# Tuning an antibody against a DUF721 domain-containing protein

The target is a DUF721 domain-containing protein from Cytophagales.

Target sequence: MSVTARKTQAQSVGEAFEAFLNAYKLRSRYNETYLVAYWEKLMGTSIAQRTEKLYINRGVLFLGISSAPLRQELVLAKSRIIALLNKEMGSEIITDVVFI

Starting antibody Fv, numbered sequentially along each chain: VH: EVQLVQSGAEVKKPGASVKVSCKASGYYSLRAWIHWVRQAPGQGLEWIGGISPKSGKAFYRRKFQGRVTMTADTSTSTVYMELSSLRSEDTAVYYCARIDYLVTFFRYWGQGTLVTVSS VL: DVQVTQSPSSLSASVGDRVTITCRSSESTLDDYDIDRNSWYLHKPGKAPQLLIYEASKRLSGVPDRFSGSGSGTDFTLTISSLQPEDFATYYCQQYHDDIITFGQGTKVEIK

Backbone model:
């Protein structure tokens, strides 16, 4: 079984699940819950504790970071943040990051 | 602001060792690695190796394997590079520079430490 | 071993000139996320290197817009659209492969 075949099957199940969430108006809450969990997993507790706001709107990830030095370093890591979070979420939901 | 402050210039004889320090200040809680890069007179930048101050894990360019040791003291936010069996071609300015887990480039550099090896 | 070659090794130019420096790698700098691990530095004697461009084409905040980076994979270019007096320096490309950091040999930009 190829990697492509396994990805296609997993993505098809994920697409059905996302359609279900949208139909029941759970998508925003579900994505936010996953987003918070993925953010802490990828960035660690220290960064997660300094994250005051974390949400997605129209493909843009909005990050409120309480530490100015940390925010400046995360600005340089935008491409990596996008790539890591999209991979963990299993789809290309995020296209940009904005710090608020 | 992140700042890297290195120890002062050193003059050494061939066969001796040198230990250069690099103290970080400002935000330090990221999973940053401290790398060492040198420039000999008339030469380009040469990467030596890097260390994770958090884990103490280090790796070295093969050319320096066996002669370089990097250590970290997290209580003082300081890393050290020790180069042994010094030769005249080790005369160079040694820089520490920071790279964190999420990026692959050096935003923050120390001021440089001149190490002179002469008989 | 990854080889990184800059071209030219040196050049003479006047204020206002367009300067182009190339950097070629024996292996691709793309990571598992298709992000290029190529960066460019300016280095003046007596000072630490200064980052100009990261991820092939992204300009660090505060770097003048006359500096631009382009390319992907193995071939990269730094362009200075209109050379200024403070731009006379040595320029290095830097690449990252499998936890190994490799600098090009440098390009010295001198006043004509």
């Amino acid at each position: 079984m190829s990697v492509t075949a396994r990805k296609t099957q997993a993505q098809s199940v994920g697409e059905a699940f996302e359609a279900f969430l949208n139909a029941y108006k759970l998508r925003s809450r579900y994505n936010e819950t996953y987003l918070v969990a993925y953010w802490e997993k990828l960035m660690g507790t220290s960064i997660a504790q300094r994250t005051e706001k974390l949400y997605i709107n129209r493909g843009v990830l909005f990050l409120g970071i309480s530490s100015a030095p940390l925010r400046q370093e995360l600005v340089l890591a935008k491409s990596r943040i996008i790539a890591l979070l999209n991979k963990e979420m299993g789809s290309e939901i995020i296209t940009d990051v904005v710090f608020i | 602001e992140v700042q890297l402050v290195q120890s002062g210039a050193e003059v050494k004889k061939p066969g001796a060792s040198v230990k250069v320090s690099c103290k970080a200040s400002g935000y330090y809680s990221l999973r940053a690695w401290i790398h060492w890069v040198r420039q000999a007179p008339g030469q380009g930048l040469e990467w030596i190796g890097g260390i994770s101050p958090k884990s103490g894990k280090a790796f070295y360019r093969r050319k320096f394997q066996g002669r370089v040791t990097m250590t970290a003291d997290t209580s003082t936010s300081t890393v050290y590079m020790e180069l042994s069996s010094l030769r005249s071609e080790d005369t160079a300015v040694y820089y520490c520079a920071r790279i964190d887990y999420l990026v692959t480039f050096f935003r923050y550099w120390g001021q440089g430490t001149l190490v002179t090896v002469s008989s | 071993d990854v080889q990184v070659t800059q071209s030219p090794s040196s050049l003479s130019a006047s204020v206002g000139d367009r300067v182009t420096i190339t950097c070629r790698s024996s292996e691709s700098t793309l990571d598992d996320y298709d992000i290029d691990r190529n960066s460019w530095y300016l280095h003046k004697p007596g000072k630490a290197p200064q980052l100009l461009i990261y991820e092939a084409s992204k300009r660090l905040s505060g770097v003048p817009d006359r500096f631009s980076g382009s390319g992907s994979g193995t071939d990269f270019t730094l362009t200075i659209s209109s050379l200024q007096p403070e731009d006379f320096a040595t320029y290095y490309c830097q690449q990252y492969h499998d936890d190994i950091i490799t600098f090009g040999q440098g390009t010295k930009v001198e006043i004509k």

Every structure and outcome here comes from comparing computed predictions, and none has been measured.

## Design 1

Would light Arg37 to Asn help or hurt the interaction with the target?

Prediction: It helps a great deal. Arg37, in CDR-L1, has no stable partner, whereas Asn hydrogen-bonds to target Arg80. Light Tyr33 stops packing against that arginine. The gain probably comes from replacing a positive charge near Arg80 with a neutral group that can accept a hydrogen bond. This design becomes the current lead.

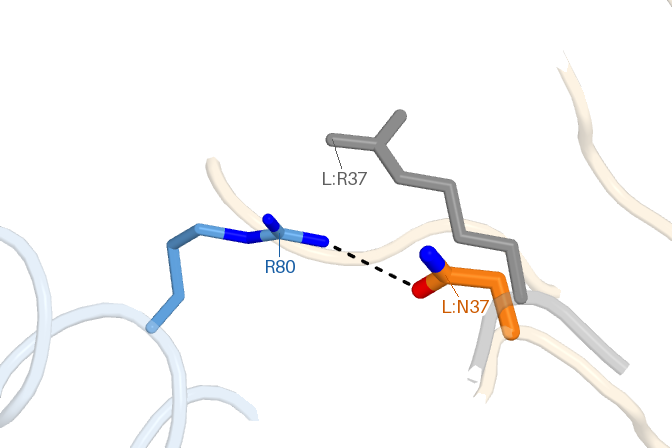
Light Arg37 to Asn beside target Arg80, with the old side chain gray, the new one orange and the target blue. In every panel, a dashed line is a polar contact in that particular model; only those that persist from model to model count as bonds in the text.

## Design 2

What is the verdict on heavy Phe105 to Leu with light Tyr33 to Met?

Prediction: Strongly detrimental. In the current lead, heavy Phe105 in CDR-H3 rests against target Leu76, and light Tyr33 against target Ala83 and Leu84. With both rings replaced, the antibody cannot be placed reliably, so neither mutation can be singled out. Both are dropped.

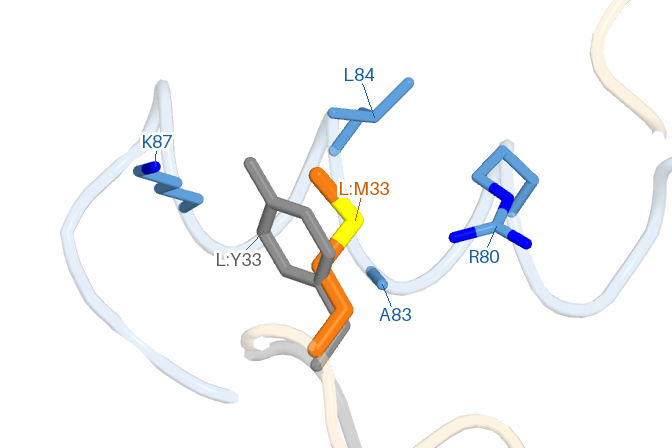
Light Tyr33 to Met, with target Arg80, Ala83, Leu84 and Lys87.

## Design 3

Suppose we swap in heavy Tyr101 to Lys and light Tyr33 to Phe. Is that an upgrade for binding?

Prediction: No, more of a wash. Heavy Tyr101 packs against target Met43 and hydrogen-bonds to target Leu42's backbone and, through its own backbone, to target Glu73. Lys only grazes Leu42. The pose shifts, and heavy Asp100 stops packing against Glu73. Light Phe33 keeps target Ala83 and Leu84 and adds Lys87. Gains and losses may cancel, and the current lead stays.

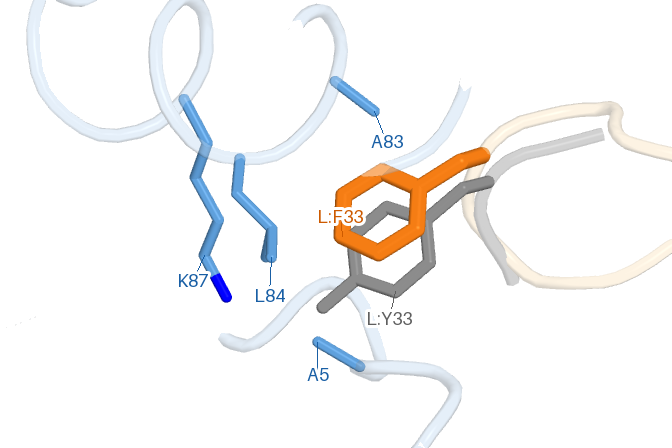
Light Tyr33 to Phe near target Ala83, Leu84 and Lys87, with the old binder laid onto the new pose.

## Design 4

Is light Asp31 to Leu expected to strengthen or weaken binding?

Prediction: Weaken it. Asp31 in CDR-L1 forms a salt bridge with target Arg80, which Leu hardly reaches. Losing that charge pair is the likely cost, and Asp stays.

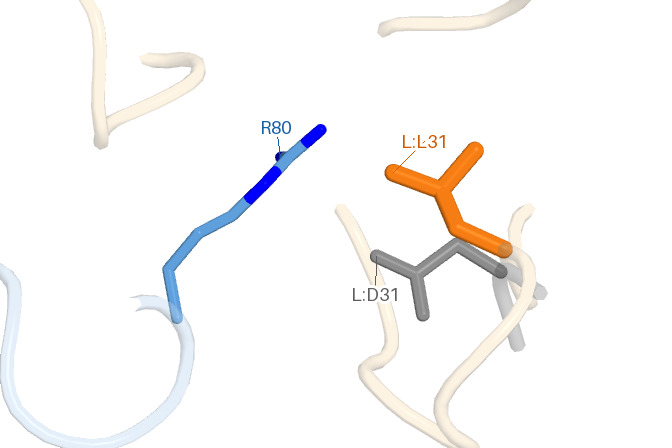
Light Asp31 to Leu beside target Arg80.

## Design 5

What do heavy Tyr101 to Trp, Leu102 to His and Phe105 to Arg do to the strength of the complex?

Prediction: They weaken it severely. In the current lead, heavy Tyr101 contacts target Leu42, Met43 and Glu73, heavy Leu102 lies against target Met43, Ala77, Arg80 and Leu84, and heavy Phe105 covers target Leu76. The variant has no trustworthy pose. Extra bulk and polarity may suit this largely nonpolar patch poorly, but the effects cannot be separated. None is kept.

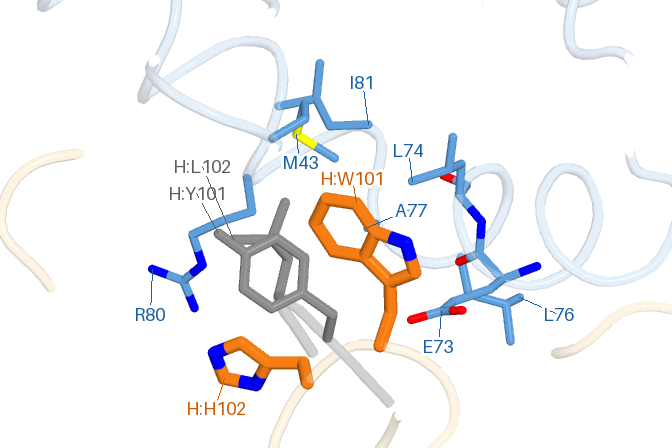
Heavy Tyr101 to Trp and Leu102 to His, laid onto the earlier pose near target Met43, Glu73, Ala77 and Arg80.

## Design 6

Does the heavy Leu30 to Ile variant hold the target more tightly?

Prediction: Seemingly not; its grip stays similar. Neither side chain makes a lasting target contact from this CDR-H1 position, which fits the lack of effect. The current lead is unchanged.

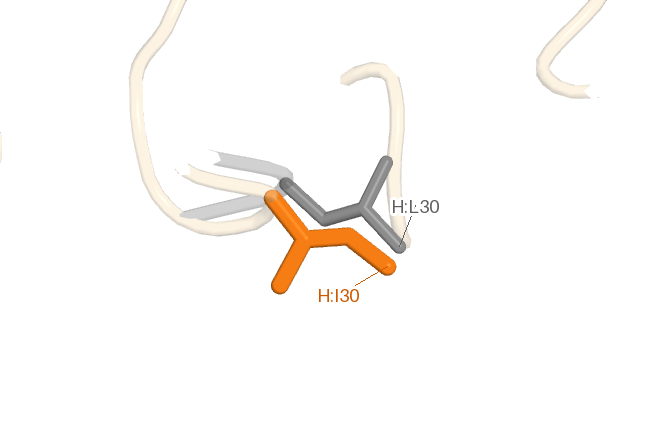
Heavy Leu30 to Ile, with the old binder laid onto the new pose and no target residue close enough to draw.

## Design 7

Would heavy Arg31 to Ile help or hurt?

Prediction: It hurts. Arg31 in CDR-H1 hydrogen-bonds to the backbone of target Met43. Ile instead leans on target Ile47, and the pose shifts. The new nonpolar contact apparently does not repay what is lost, so Arg stays.

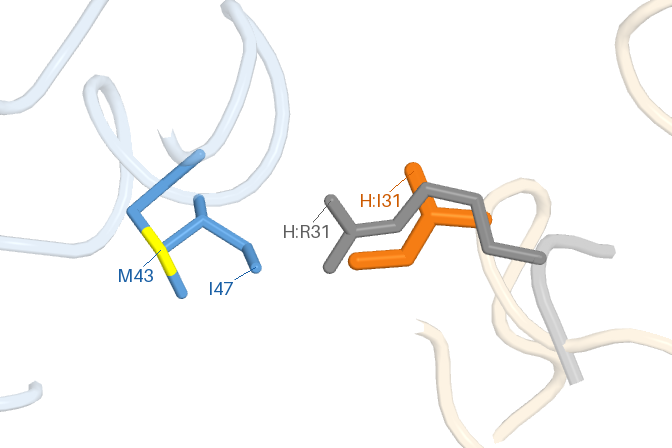
Heavy Arg31 to Ile, with target Met43 and Ile47.

## Design 8

What is the verdict on heavy Ser29 to Asp?

Prediction: Neutral. Ser29 in CDR-H1 only brushes target Glu73, and Asp only brushes target Ile47. Neither seems engaged enough to matter, and the mutation is left behind.

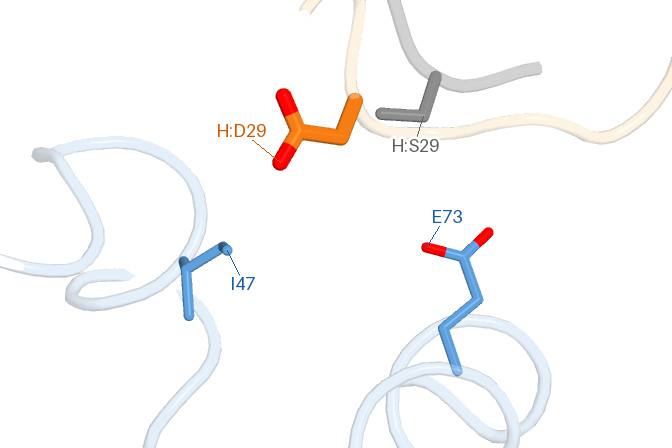
Heavy Ser29 to Asp, with target Ile47 and Glu73.

## Design 9

Suppose CDR-H3 takes heavy Asp100 to Thr, Tyr101 to Phe and Val103 to Thr. Is that an upgrade?

Prediction: Yes, an upgrade. Heavy Asp100 holds a negative charge close to target Glu73, while neutral Thr packs against target Leu76. Heavy Phe101 gives up the hydrogen bond to target Leu42, keeps Met43 and the backbone bond to Glu73, and adds packing against Ile47 and Glu73.

Heavy Thr103 keeps target Ala77 but loses Leu76, and light Tyr33 gains a hydrogen bond to target Lys87. Relief of charge repulsion is a plausible explanation, though this design does not isolate it. All three mutations enter the current lead.

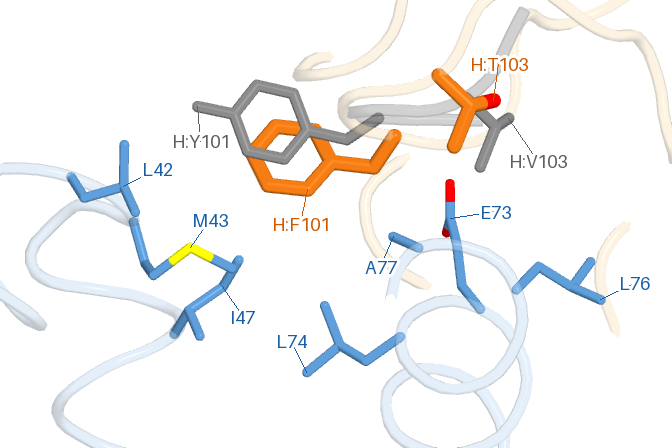
Heavy Tyr101 to Phe and Val103 to Thr, with target Leu42, Met43, Ile47, Glu73, Leu76 and Ala77.

## Design 10

Is reverting heavy Phe101 to Tyr expected to strengthen or weaken binding?

Prediction: Neither; computed binding stays about the same. Both residues pack against target Met43, Ile47 and Glu73 and make the backbone hydrogen bond to Glu73. The hydroxyl seems unimportant, which suggests that the previous gain comes from one or both threonines. Phe stays.

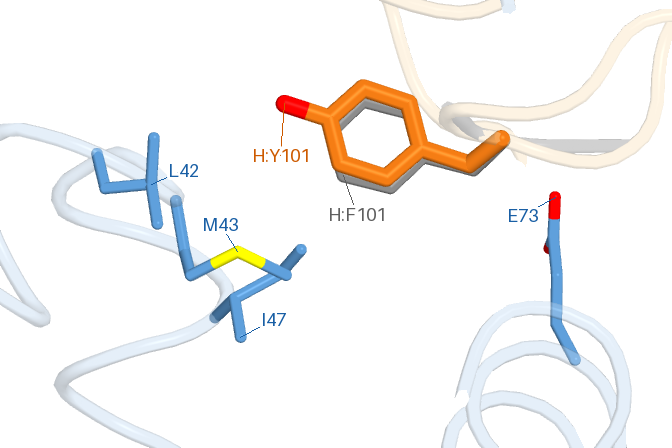
Heavy Phe101 to Tyr near target Leu42, Met43, Ile47 and Glu73, with the old binder laid onto the new pose.

## Design 11

What do heavy Arg98 to His, Phe101 to Trp and Arg107 to Thr do to the strength of the complex?

Prediction: They weaken it. Heavy Arg98 forms a salt bridge with target Glu73, while His finds no steady partner. Heavy Trp101 keeps target Met43 but loses Ile47 and Glu73. Heavy position 107 touches target Leu76 either way. Letting go of Glu73 is a likely cause, though no single mutation can be blamed. The current lead stands.

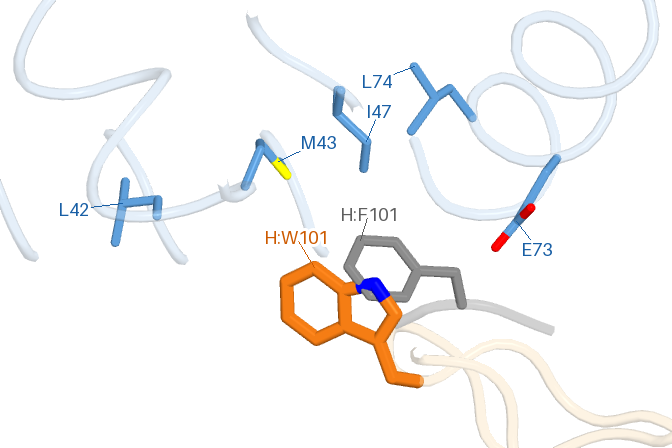
Heavy Phe101 to Trp, with target Met43, Ile47 and Glu73.

## Design 12

Does the variant with heavy Leu30 to Ile and light Tyr33 to Asp hold the target more tightly?

Prediction: Seemingly yes. Light Tyr33 lies against target Ala83, Leu84 and Lys87 and hydrogen-bonds to the lysine. Asp keeps Ala83 and forms salt bridges with target Arg6, Arg80 and Lys87. The pose shifts, and heavy Ile30 meets target Ile47, where Leu had no stable contact.

Elsewhere, heavy Trp33 gains target Met1 and Ser2, and heavy Phe59 also reaches Met1. Heavy Leu102 loses target Met43 and a backbone hydrogen bond to Arg80, and light Lys58 loses its bond to target Ser79.

Since Ile30 alone is neutral in design 6, charge pairing by Asp33 is the likelier driver, although Ile30 may contribute in the new pose. Both join the current lead.

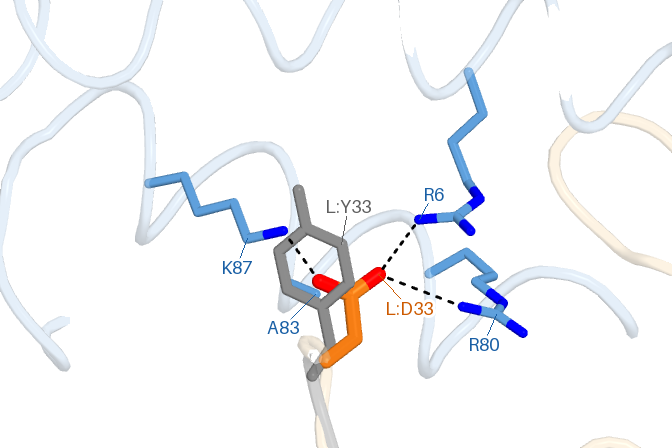
Light Tyr33 to Asp near target Arg6, Arg80, Ala83 and Lys87, with the old binder laid onto the new pose.

## Design 13

Would light Asp32 to Glu help or hurt?

Prediction: Neither, really. Asp32 in CDR-L1 skims target Arg6 and Lys87, Glu skims only Lys87, and heavy Trp33 loses target Met1. Keeping the same charge at a marginal position seems to change little. Asp stays.

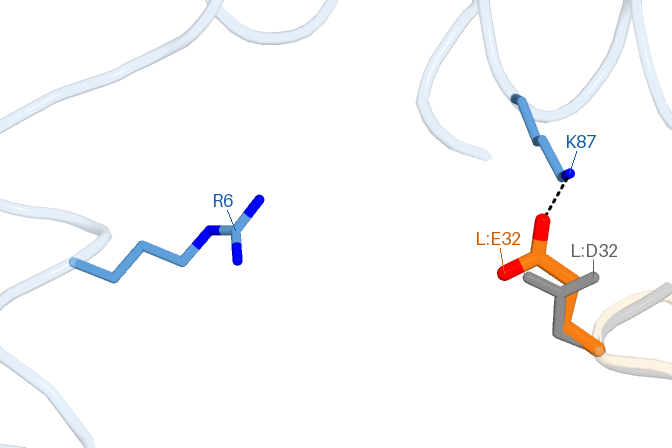
Light Asp32 to Glu, with target Arg6 and Lys87.

## Design 14

What is the verdict on heavy Phe105 to Val?

Prediction: Detrimental. The Phe ring packs against target Leu76, which the shorter Val scarcely reaches. Heavy Leu102 regains target Met43 and light Lys58 regains target Ser79, while heavy Phe59 loses target Met1. Poorer coverage of Leu76 probably outweighs the recovered contacts, and Phe is retained.

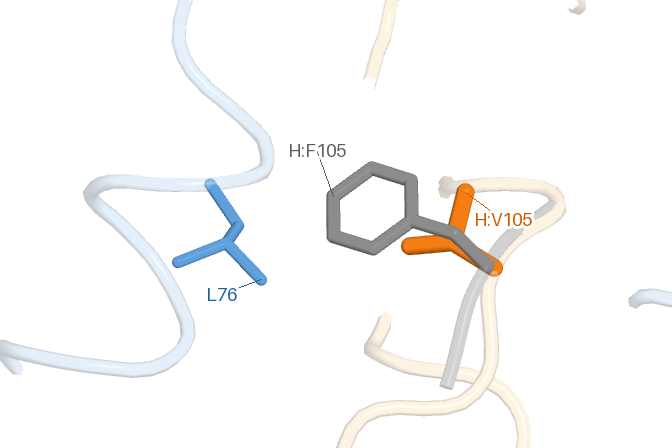
Heavy Phe105 to Val beside target Leu76.

## Design 15

Suppose we combine light Asp32 to Glu, Asp34 to Gly and His97 to Arg. Is that an upgrade?

Prediction: No, it comes out about even. Light Glu32 turns a glancing contact with target Lys87 into a salt bridge. Light positions 34 and 97 make no steady target contact before or after. Meanwhile light Asp33 loses its bridge to target Arg6 and heavy Trp33 loses target Ser2, perhaps offsetting the gain. None is carried forward.

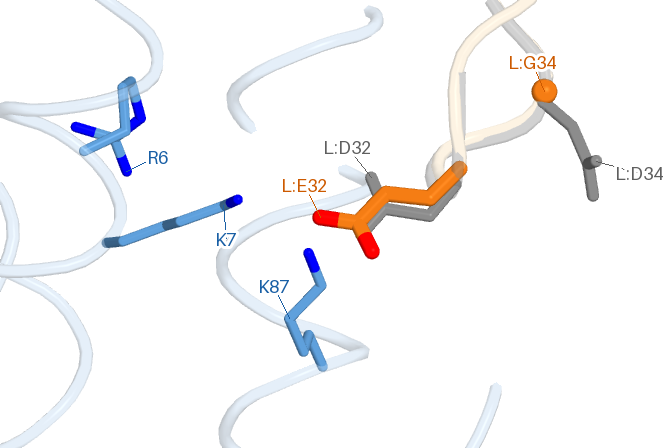
Light Asp32 to Glu and Asp34 to Gly, with target Arg6, Lys7 and Lys87.

## Design 16

Is light Tyr54 to Ala expected to strengthen or weaken binding?

Prediction: Weaken it. This framework tyrosine rests on target Leu76, and Ala loses that contact. Heavy Tyr28 also loses target Leu70, and heavy Trp33 and Phe59 lose target Met1. The ring may both cover Leu76 and steady the wider interface, and Tyr stays.

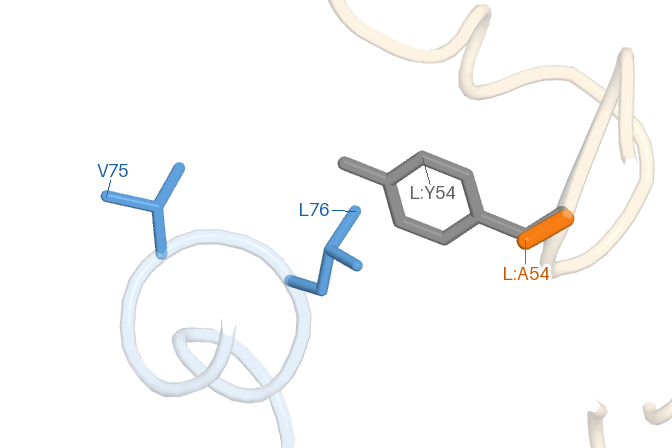
Light Tyr54 to Ala, with target Val75 and Leu76.

## What this target wants from a binder

Design 12 is the best overall, carrying heavy Leu30 to Ile, Asp100 to Thr, Tyr101 to Phe and Val103 to Thr, plus light Tyr33 to Asp and Arg37 to Asn. It is predicted to be far better than the start, with moderate confidence in its modelled interface.

Final sequence: VH: EVQLVQSGAEVKKPGASVKVSCKASGYYSIRAWIHWVRQAPGQGLEWIGGISPKSGKAFYRRKFQGRVTMTADTSTSTVYMELSSLRSEDTAVYYCARITFLTTFFRYWGQGTLVTVSS VL: DVQVTQSPSSLSASVGDRVTITCRSSESTLDDDDIDNNSWYLHKPGKAPQLLIYEASKRLSGVPDRFSGSGSGTDFTLTISSLQPEDFATYYCQQYHDDIITFGQGTKVEIK

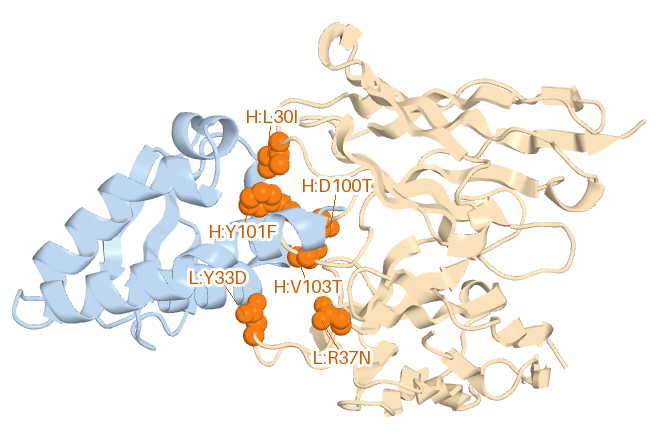
The final complex, with the target pale blue, the binder pale orange and side chains that differ from the start as orange spheres.

The predictions favor acidic and neutral polar side chains facing the target's basic patch of Arg6, Arg80 and Lys87. Light Asp31 and Asp33 supply salt bridges there, and light Asn37 a hydrogen bond.

Around target Leu76 they favor large aromatic side chains, namely heavy Phe105 and light Tyr54. Near target Glu73, the favored combination is a positive heavy Arg98, a neutral heavy Thr100 and either Phe or Tyr at heavy 101, though the evidence for the first two comes from combined mutations.

The predictions argue against shrinking the rings on target Leu76, placing Arg at light 37, or trading light Asp31 or heavy Arg31 for a nonpolar residue. More tentatively, they favor keeping heavy 102 and 105 nonpolar and keeping acids away from target Glu73.